# Design review: a nanobody against a DUF2251 domain-containing protein

Target, DUF2251 domain-containing protein: MQSLLFTPGDAYLAADSSTYPWYVVFEDEGVAAYFYACDRTRGTDDDAIVDAMLVYNVSSLRDPEKQRLASIQWSRDGMQAVMYLDGVAQGLFDFAKRIGSCRLDFPNFMAAQGETWRQSSHAWDDEALRTFESGLYAEPAN

Starting nanobody, numbered sequentially along the chain: QVQLQESGGGLVQPGGSLRLSCAASGTSSLYGGVGWYRQAPGKERELVASIGIRGYLRYAESVEGRFTISRDNVKNTLYLQMNSLKPEDTAMYYCRDKYYNSWGQGTQVTVSS

Co-folded model of the target and the binder:
């Protein structure tokens, strides 16, 4: 797990998967904060993004000067990533299924472009989260 | 792992210009989340300008309209063009690669009459 202690308005936390070519980025650029799924084979920066979901609008936060803890956890097989904000899951990417699950149900505007995860509805999925979290501590298969 | 090396700092009169460069080595390209920060003596380090993962440019209010951040992905170099410099711009300037969580050693900019 990788973590960042930050004040809303300027944040960047990246985490590589153990499984090529995936990585994820949490970024707060000052107006809004997003969680991005990225594919290293597509290029860098904007070109690498395959899915994007809103975490928060800075103007909507209570106590915007309060420090927060962002954390990114990968599954053991490197095919799922969850971003947490102060211990509360905000989004999950499943790279095998090519879908995102967003706590805010942020619409998948990128799906209309035809070059990204078309089946990624961003609908929040509590069971997917529970499965992910239970898999973090499971013993390796015999 | 990436190593960052700043250059282009120096002493300049108010109203003058400087161009800072940050050369990256140890990687074939800079990932998103690069920027320039500065720290004056006795103050906390502050963001000056950044390029986000989506390519959007962000500037501190105090430098907007005077400074320009840019990146050359072929040369793997980040730039900061500083125009209309003021005494309050005096600081140690650092480049940062947020992906690798790496900082340069800094380059001093001093604006004095």
């Amino acid at each position: 797990m990788q973590s960042l202690l930050f004040t809303p308005g300027d944040a960047y936390l990246a985490a590589d998967s153990s499984t090529y070519p995936w990585y994820v980025v949490f970024e707060d650029e000052g107006v809004a904060a997003y969680f991005y799924a990225c594919d290293r084979t597509r290029g860098t920066d904007d070109d690498a993004i395959v899915d994007a979901m809103l975490v928060y609008n800075v103007s909507s936060l209570r106590d915007p000067e309060k420090q927060r803890l962002a954390s990114i956890q990968w599954s053991r097989d490197g095919m799922q990533a969850v971003m947490y904000l102060d211990g509360v899951a905000q989004g999950l990417f499943d790279f095998a299924k090519r879908i995102g699950s967003c706590r805010l149900d942020f619409p998948n505007f990128m799906a209309a472009q035809g070059e990204t995860w078309r089946q990624s509805s961003h609908a929040w999925d509590d069971e997917a989260l529970r499965t992910f979290e239970s898999g973090l501590y499971a013993e390796p298969a015999n | 792992q990436v190593q960052l090396q700043e250059s282009g700092g120096g002493l300049v009169q108010p109203g003058g210009s400087l161009r800072l460069s940050c050369a990256a080595s140890g990687t074939s390209s800079l990932y998103g989340g690069v920027g320039w920060y500065r720290q004056a003596p006795g103050k906390e380090r502050e963001l000056v300008a950044s390029i986000g993962i989506r390519g959007y440019l962000r500037y501190a209010e105090s430098v907007e309209g005077r400074f320009t951040i840019s990146r050359d992905n072929v040369k793997n170099t980040l730039y900061l063009q500083m125009n209309s410099l003021k005494p309050e711009d005096t600081a140690m300037y650092y480049c940062r690669d947020k992906y690798y969580n790496s900082w340069g050693q800094g380059t001093q900019v001093t604006v004095s009459s």

All structures and binding effects described here are computed predictions, not measurements.

## CDR2 and the surrounding loops

Round 1 makes the change R54→W in the binder's CDR2, where arginine lies against target Y36 and I49. The variant ranks far worse than the starting sequence and is dropped. Tryptophan may be too bulky here, though no reliable pose emerges to confirm this.

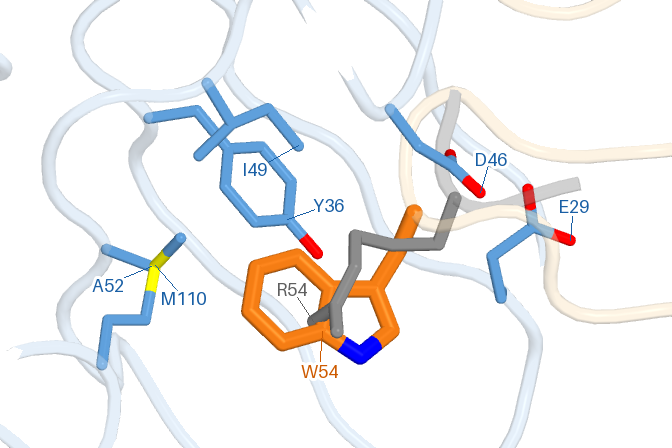
R54→W near target Y36 and I49, with the old side chain gray, the new one orange and target residues blue. Only one of the repeated predictions is pictured each time, with dashes for its possible hydrogen bonds; the text follows the consensus of the predictions, so the two can differ.

Round 2 tries G52→S + Y56→N in CDR2. Both old residues graze target E29, and the glycine also grazes E27. The pair ranks better and becomes the parent sequence. Both new side chains hydrogen-bond to target E29, suggesting that small polar donors suit this carboxylate, although their contributions cannot be separated.

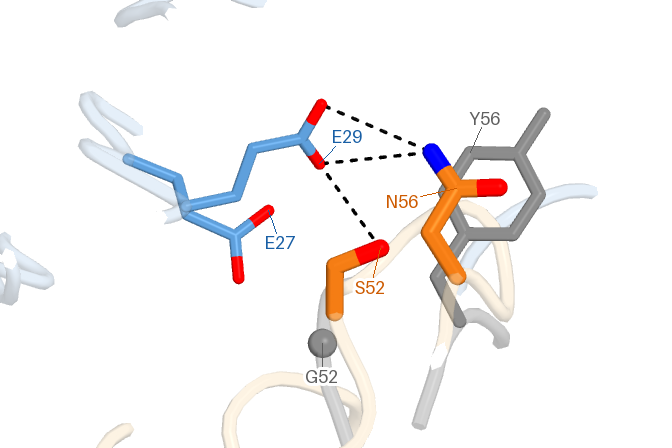
G52→S + Y56→N beside target E27 and E29.

Round 3 spans all three loops with G33→Y + R58→L + K98→W. The glycine brushes target Y12 and E27, the arginine meets G30 and hydrogen-bonds to the G9 backbone, and the lysine rests on Y12 and forms a salt bridge with D10. The combination is predicted to be strongly deleterious. It yields no dependable pose, so lost polar contacts and crowding are only possible causes.

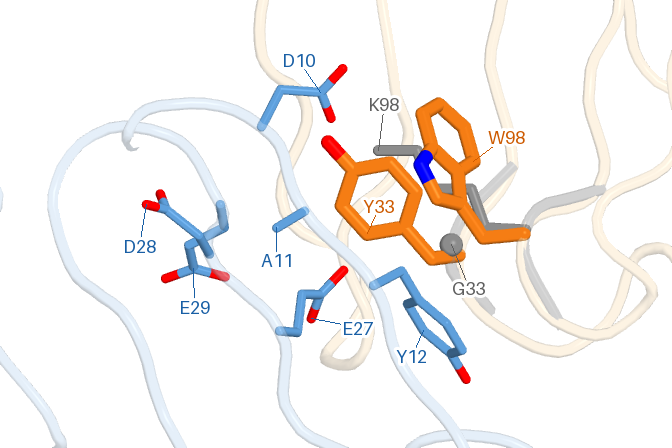
K98→W and G33→Y, overlaid on the parent's pose, near target D10, Y12 and E27.

## CDR1 and CDR2 around target T44 and Y36

Round 4 introduces Y31→R in CDR1, replacing a tyrosine that leans on target T44. The change is predicted to stabilize the complex and is kept. Arginine only skims target T44 and D45, while at target E29, binder R58 gains contact and binder S52 loses its hydrogen bond. These contacts do not explain the gain, though a positive charge may suit the acidic surroundings.

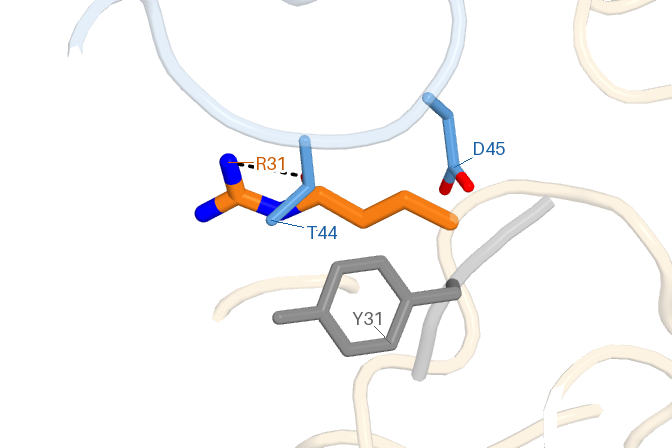
Y31→R near target T44 and D45, with the earlier binder overlaid on the new pose.

Round 5 tests R54→M, removing an arginine that now touches and hydrogen-bonds to target Y36. The prediction is neutral, so arginine stays. Methionine lies against target Y36, I49 and F109, and this nonpolar contact plausibly offsets the lost hydrogen bond.

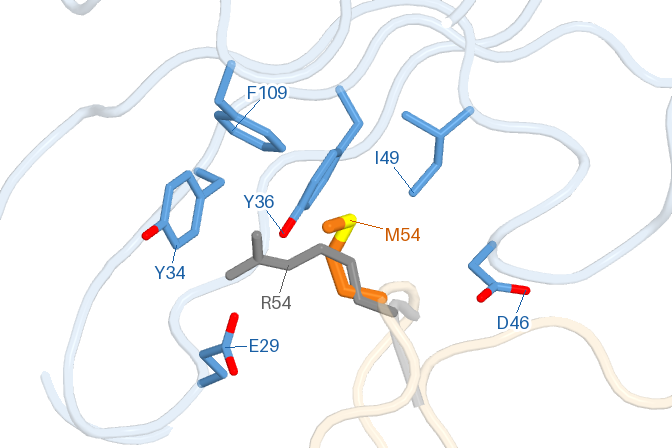
R54→M among target Y36, I49 and F109.

Round 6 combines S28→D + S29→A + I53→L. In CDR1, S28 has no stable partner and S29 grazes target T44. In CDR2, I53 sits against target V25, E27, Y36, D45 and I49, with backbone hydrogen bonds to E27 and D46. The set is predicted to be beneficial, and all three changes enter the parent sequence.

The aspartate forms a salt bridge with target R40 and touches T44, the alanine has no lasting contact, and the leucine keeps most of isoleucine's interactions. Binder R31 settles against target T44, binder G33 and R54 gain hydrogen bonds to target Y12 and Y34 respectively, and binder G32 loses its backbone bond to target D45. The new charge pair may help, but no single change can take the credit.

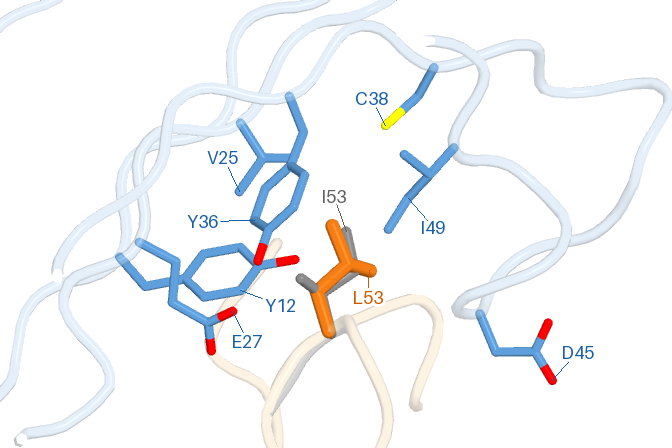
I53→L among target V25, E27, Y36 and I49.

Round 7 applies D28→Y + R54→H + Y99→V. The aspartate pairs with target R40, and the arginine pairs with target E29 and hydrogen-bonds to Y34 and Y36. The CDR3 tyrosine covers target A14 and Y23 and hydrogen-bonds to D16. This variant ranks far worse. It cannot be placed reliably, perhaps because all three loops lose polar anchors at once.

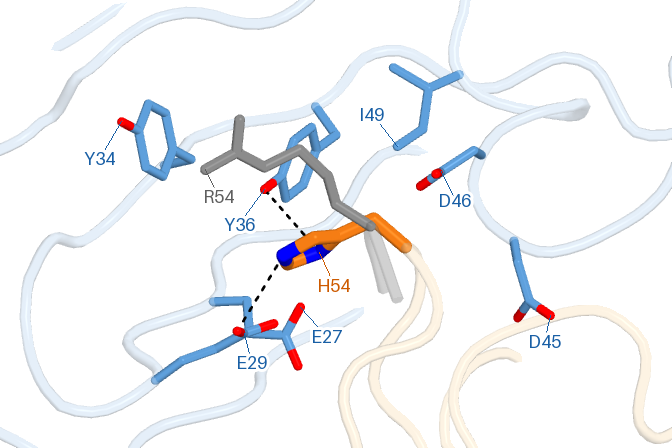
R54→H near target E29, Y34 and Y36.

## Binder position 53 and the neighboring loops

Round 8 makes L53→N alone. Leucine contacts target V25, Y36, D45 and I49, while its backbone bonds to E27 and D46. The change is predicted to destabilize the complex greatly. The pose shifts, asparagine retains only target Y36 and D46, and binder R54 loses its links to target E29 and Y34. Since the two side chains are similar in size, the likely problem is a polar amide on a largely nonpolar patch.

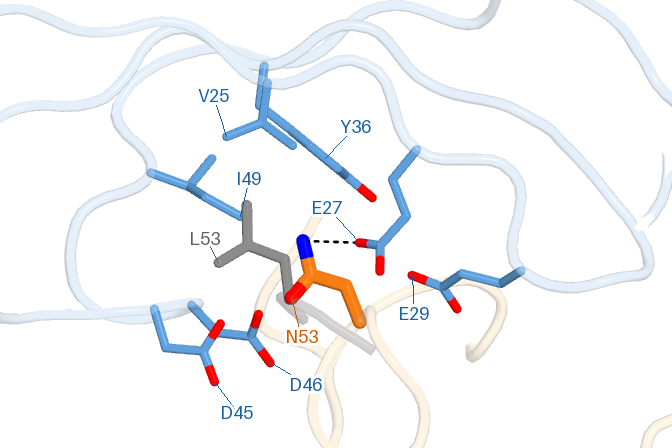
L53→N near target V25, Y36, D46 and I49.

Round 9 restores three starting residues with R31→Y + S52→G + L53→I. In the parent sequence, these positions touch target T44, E29 and the V25/Y36/I49 patch respectively. The result ranks far worse. Tyrosine and isoleucine keep those contacts, but glycine loses target E29, and binder R54 no longer hydrogen-bonds to target Y34. Regained bonds from binder G32 and R71 to target D45 apparently do not compensate.

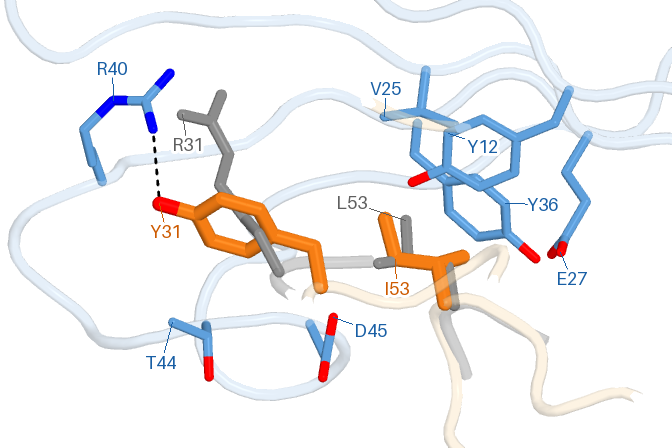
L53→I and R31→Y with target V25, Y36 and T44.

Round 10 brings in G32→E + L53→P + Y99→P. The glycine lightly touches target Y12 and T44, the leucine occupies its nonpolar patch, and the tyrosine meets target A14, D16 and Y23. A strongly deleterious effect is predicted, with no trustworthy pose. Proline restricts the backbone and cannot donate a hydrogen bond, and glutamate adds charge near an acidic surface, so any of the three could contribute.

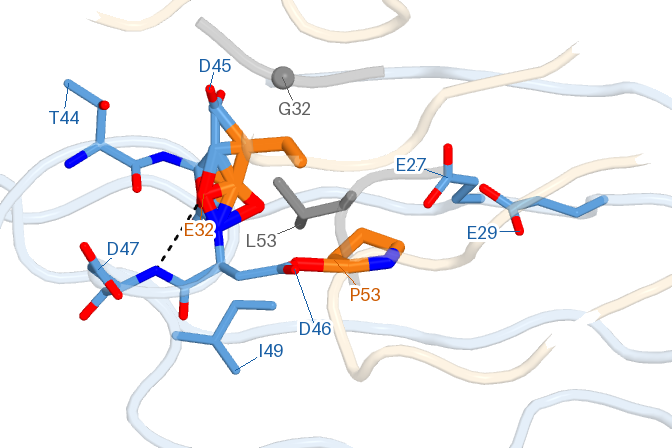
L53→P and G32→E near target E27, T44, D45 and D46.

Round 11 tries R31→Y + L53→I, at the contacts with target T44 and the nonpolar patch, leaving binder S52 in place. It ranks far worse than the parent sequence, so a large drop does not require losing that serine. Tyrosine now hydrogen-bonds to target R40, while binder D28 loses its salt bridge there and binder R54 its bond to target Y34. Competition for target R40 is possible, but round 9 shows no such exchange.

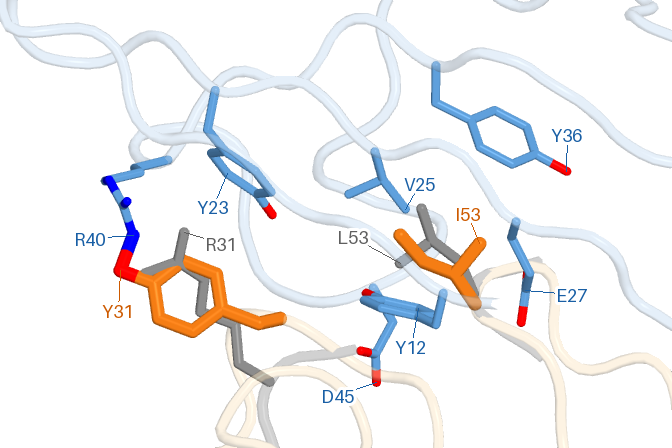
L53→I + R31→Y with target V25, Y36 and R40.

Round 12 makes D28→S + R31→Y + L53→I, altering the same two contacts and the aspartate paired with target R40. The set is predicted to be strongly destabilizing. Serine finds no steady partner, tyrosine rests on target T44, and isoleucine stays on the patch. Binder G33 loses its bond to target Y12, and binder R54 its bonds to target E29 and Y34. That last bond disappears in all three reversions, suggesting that binder R31, L53 or both help seat the loops.

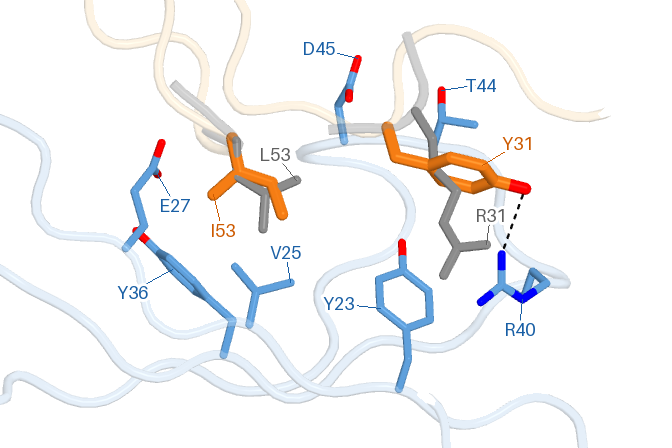
L53→I and R31→Y near target Y36, R40 and T44.

## Contacts around target Y36 and E29

Round 13 tests R31→L + R54→F + Y99→E. Binder R31 touches target T44, binder R54 engages target E29, Y34 and Y36, and binder Y99 meets target A14, D16 and Y23. The variant ranks worse. Leucine keeps target T44 and adds a backbone bond to D45, while phenylalanine lies against target Y36, I49 and F109. Glutamate pairs with target R40, which loses binder D28. The new contacts probably fail to repay the polar ones given up.

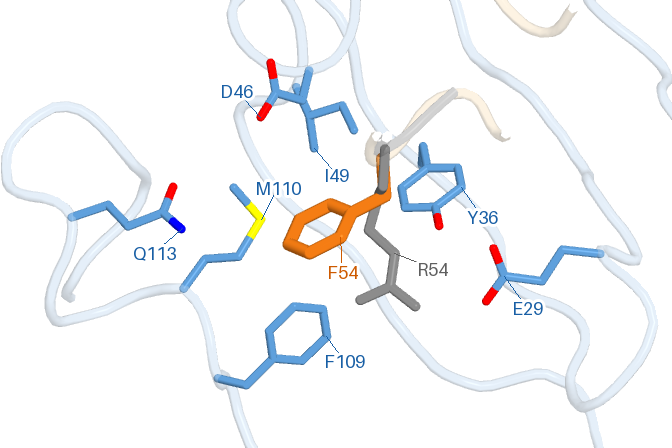
R54→F among target Y36, I49 and F109.

Round 14 places L53→F where leucine meets target V25, Y36, D45 and I49. The change is predicted to be deleterious. The ring additionally reaches target Y12 and C38, but the backbone bond to D46 disappears, as do the bonds from binder G33 and R54 to target Y12 and Y34. Its bulk likely pushes the loops out of position.

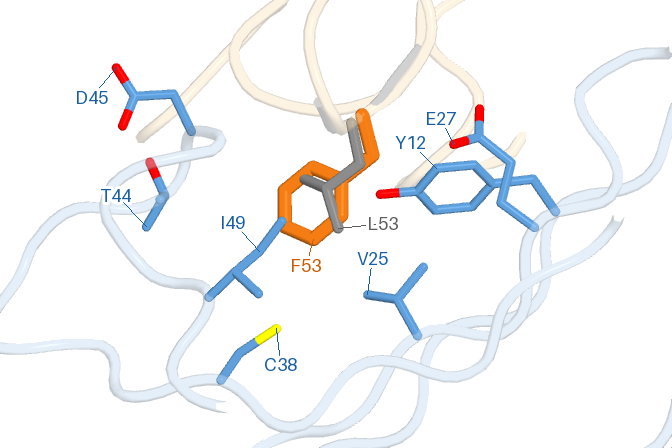
L53→F among target Y12, V25, C38 and I49.

Round 15 makes N56→H at a CDR2 residue that hydrogen-bonds to target E29. It ranks about level with the parent sequence, which is retained. Histidine makes the same bond, so either donor seems to serve.

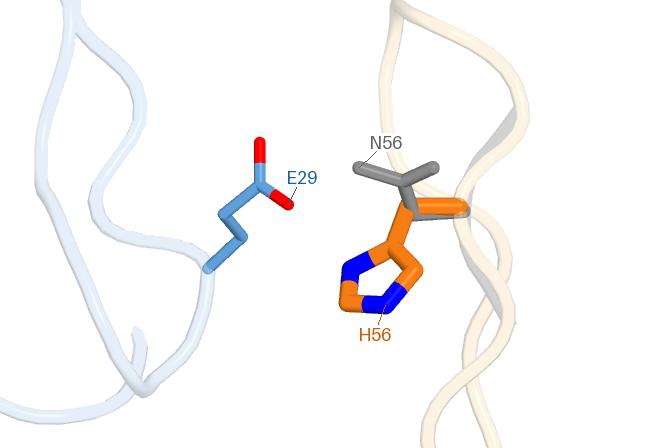
N56→H beside target E29.

## The whole interface

The best design is the one from round 6. It carries S28→D + S29→A + Y31→R + G52→S + I53→L + Y56→N and ranks far better than the start.

Its sequence: QVQLQESGGGLVQPGGSLRLSCAASGTDALRGGVGWYRQAPGKERELVASISLRGNLRYAESVEGRFTISRDNVKNTLYLQMNSLKPEDTAMYYCRDKYYNSWGQGTQVTVSS

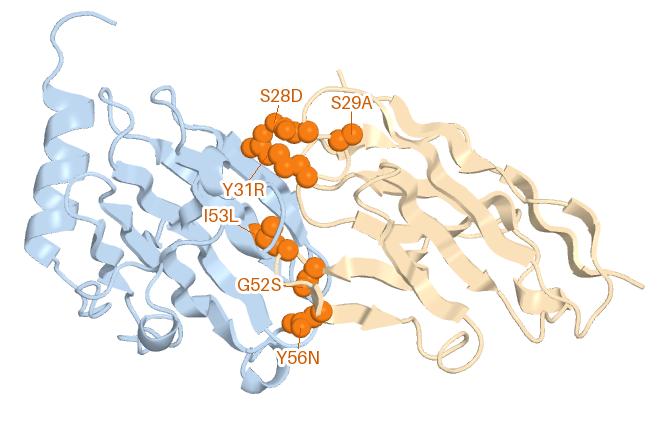
The final complex, with the target pale blue, the binder pale orange and side chains that differ from the start as orange spheres.

The predictions favor an interface centered on CDR2. Binder position 53 wants a medium-sized aliphatic side chain against target V25, Y36 and I49, with its backbone bonded to E27 and D46. Leucine fares best, though it is compared with isoleucine only alongside other changes. Position 54 suits a long, flexible residue: arginine, or methionine in the earlier parent sequence where it is tested. Near target E29, the favored pairing is serine at binder 52 with a hydrogen-bond donor at 56.

In CDR1, the preferred design has D28 facing target R40 and arginine at 31. It also keeps binder Y37 and K98 on target D10, binder R58 on target G9, and binder Y99 on target A14, D16 and Y23, although none of these four is tested alone.

The predictions argue against asparagine or phenylalanine at binder 53, tryptophan at 54, and restoring Y31 together with I53. They also disfavor the combinations that put prolines into the contact loops or replace several polar anchors at once.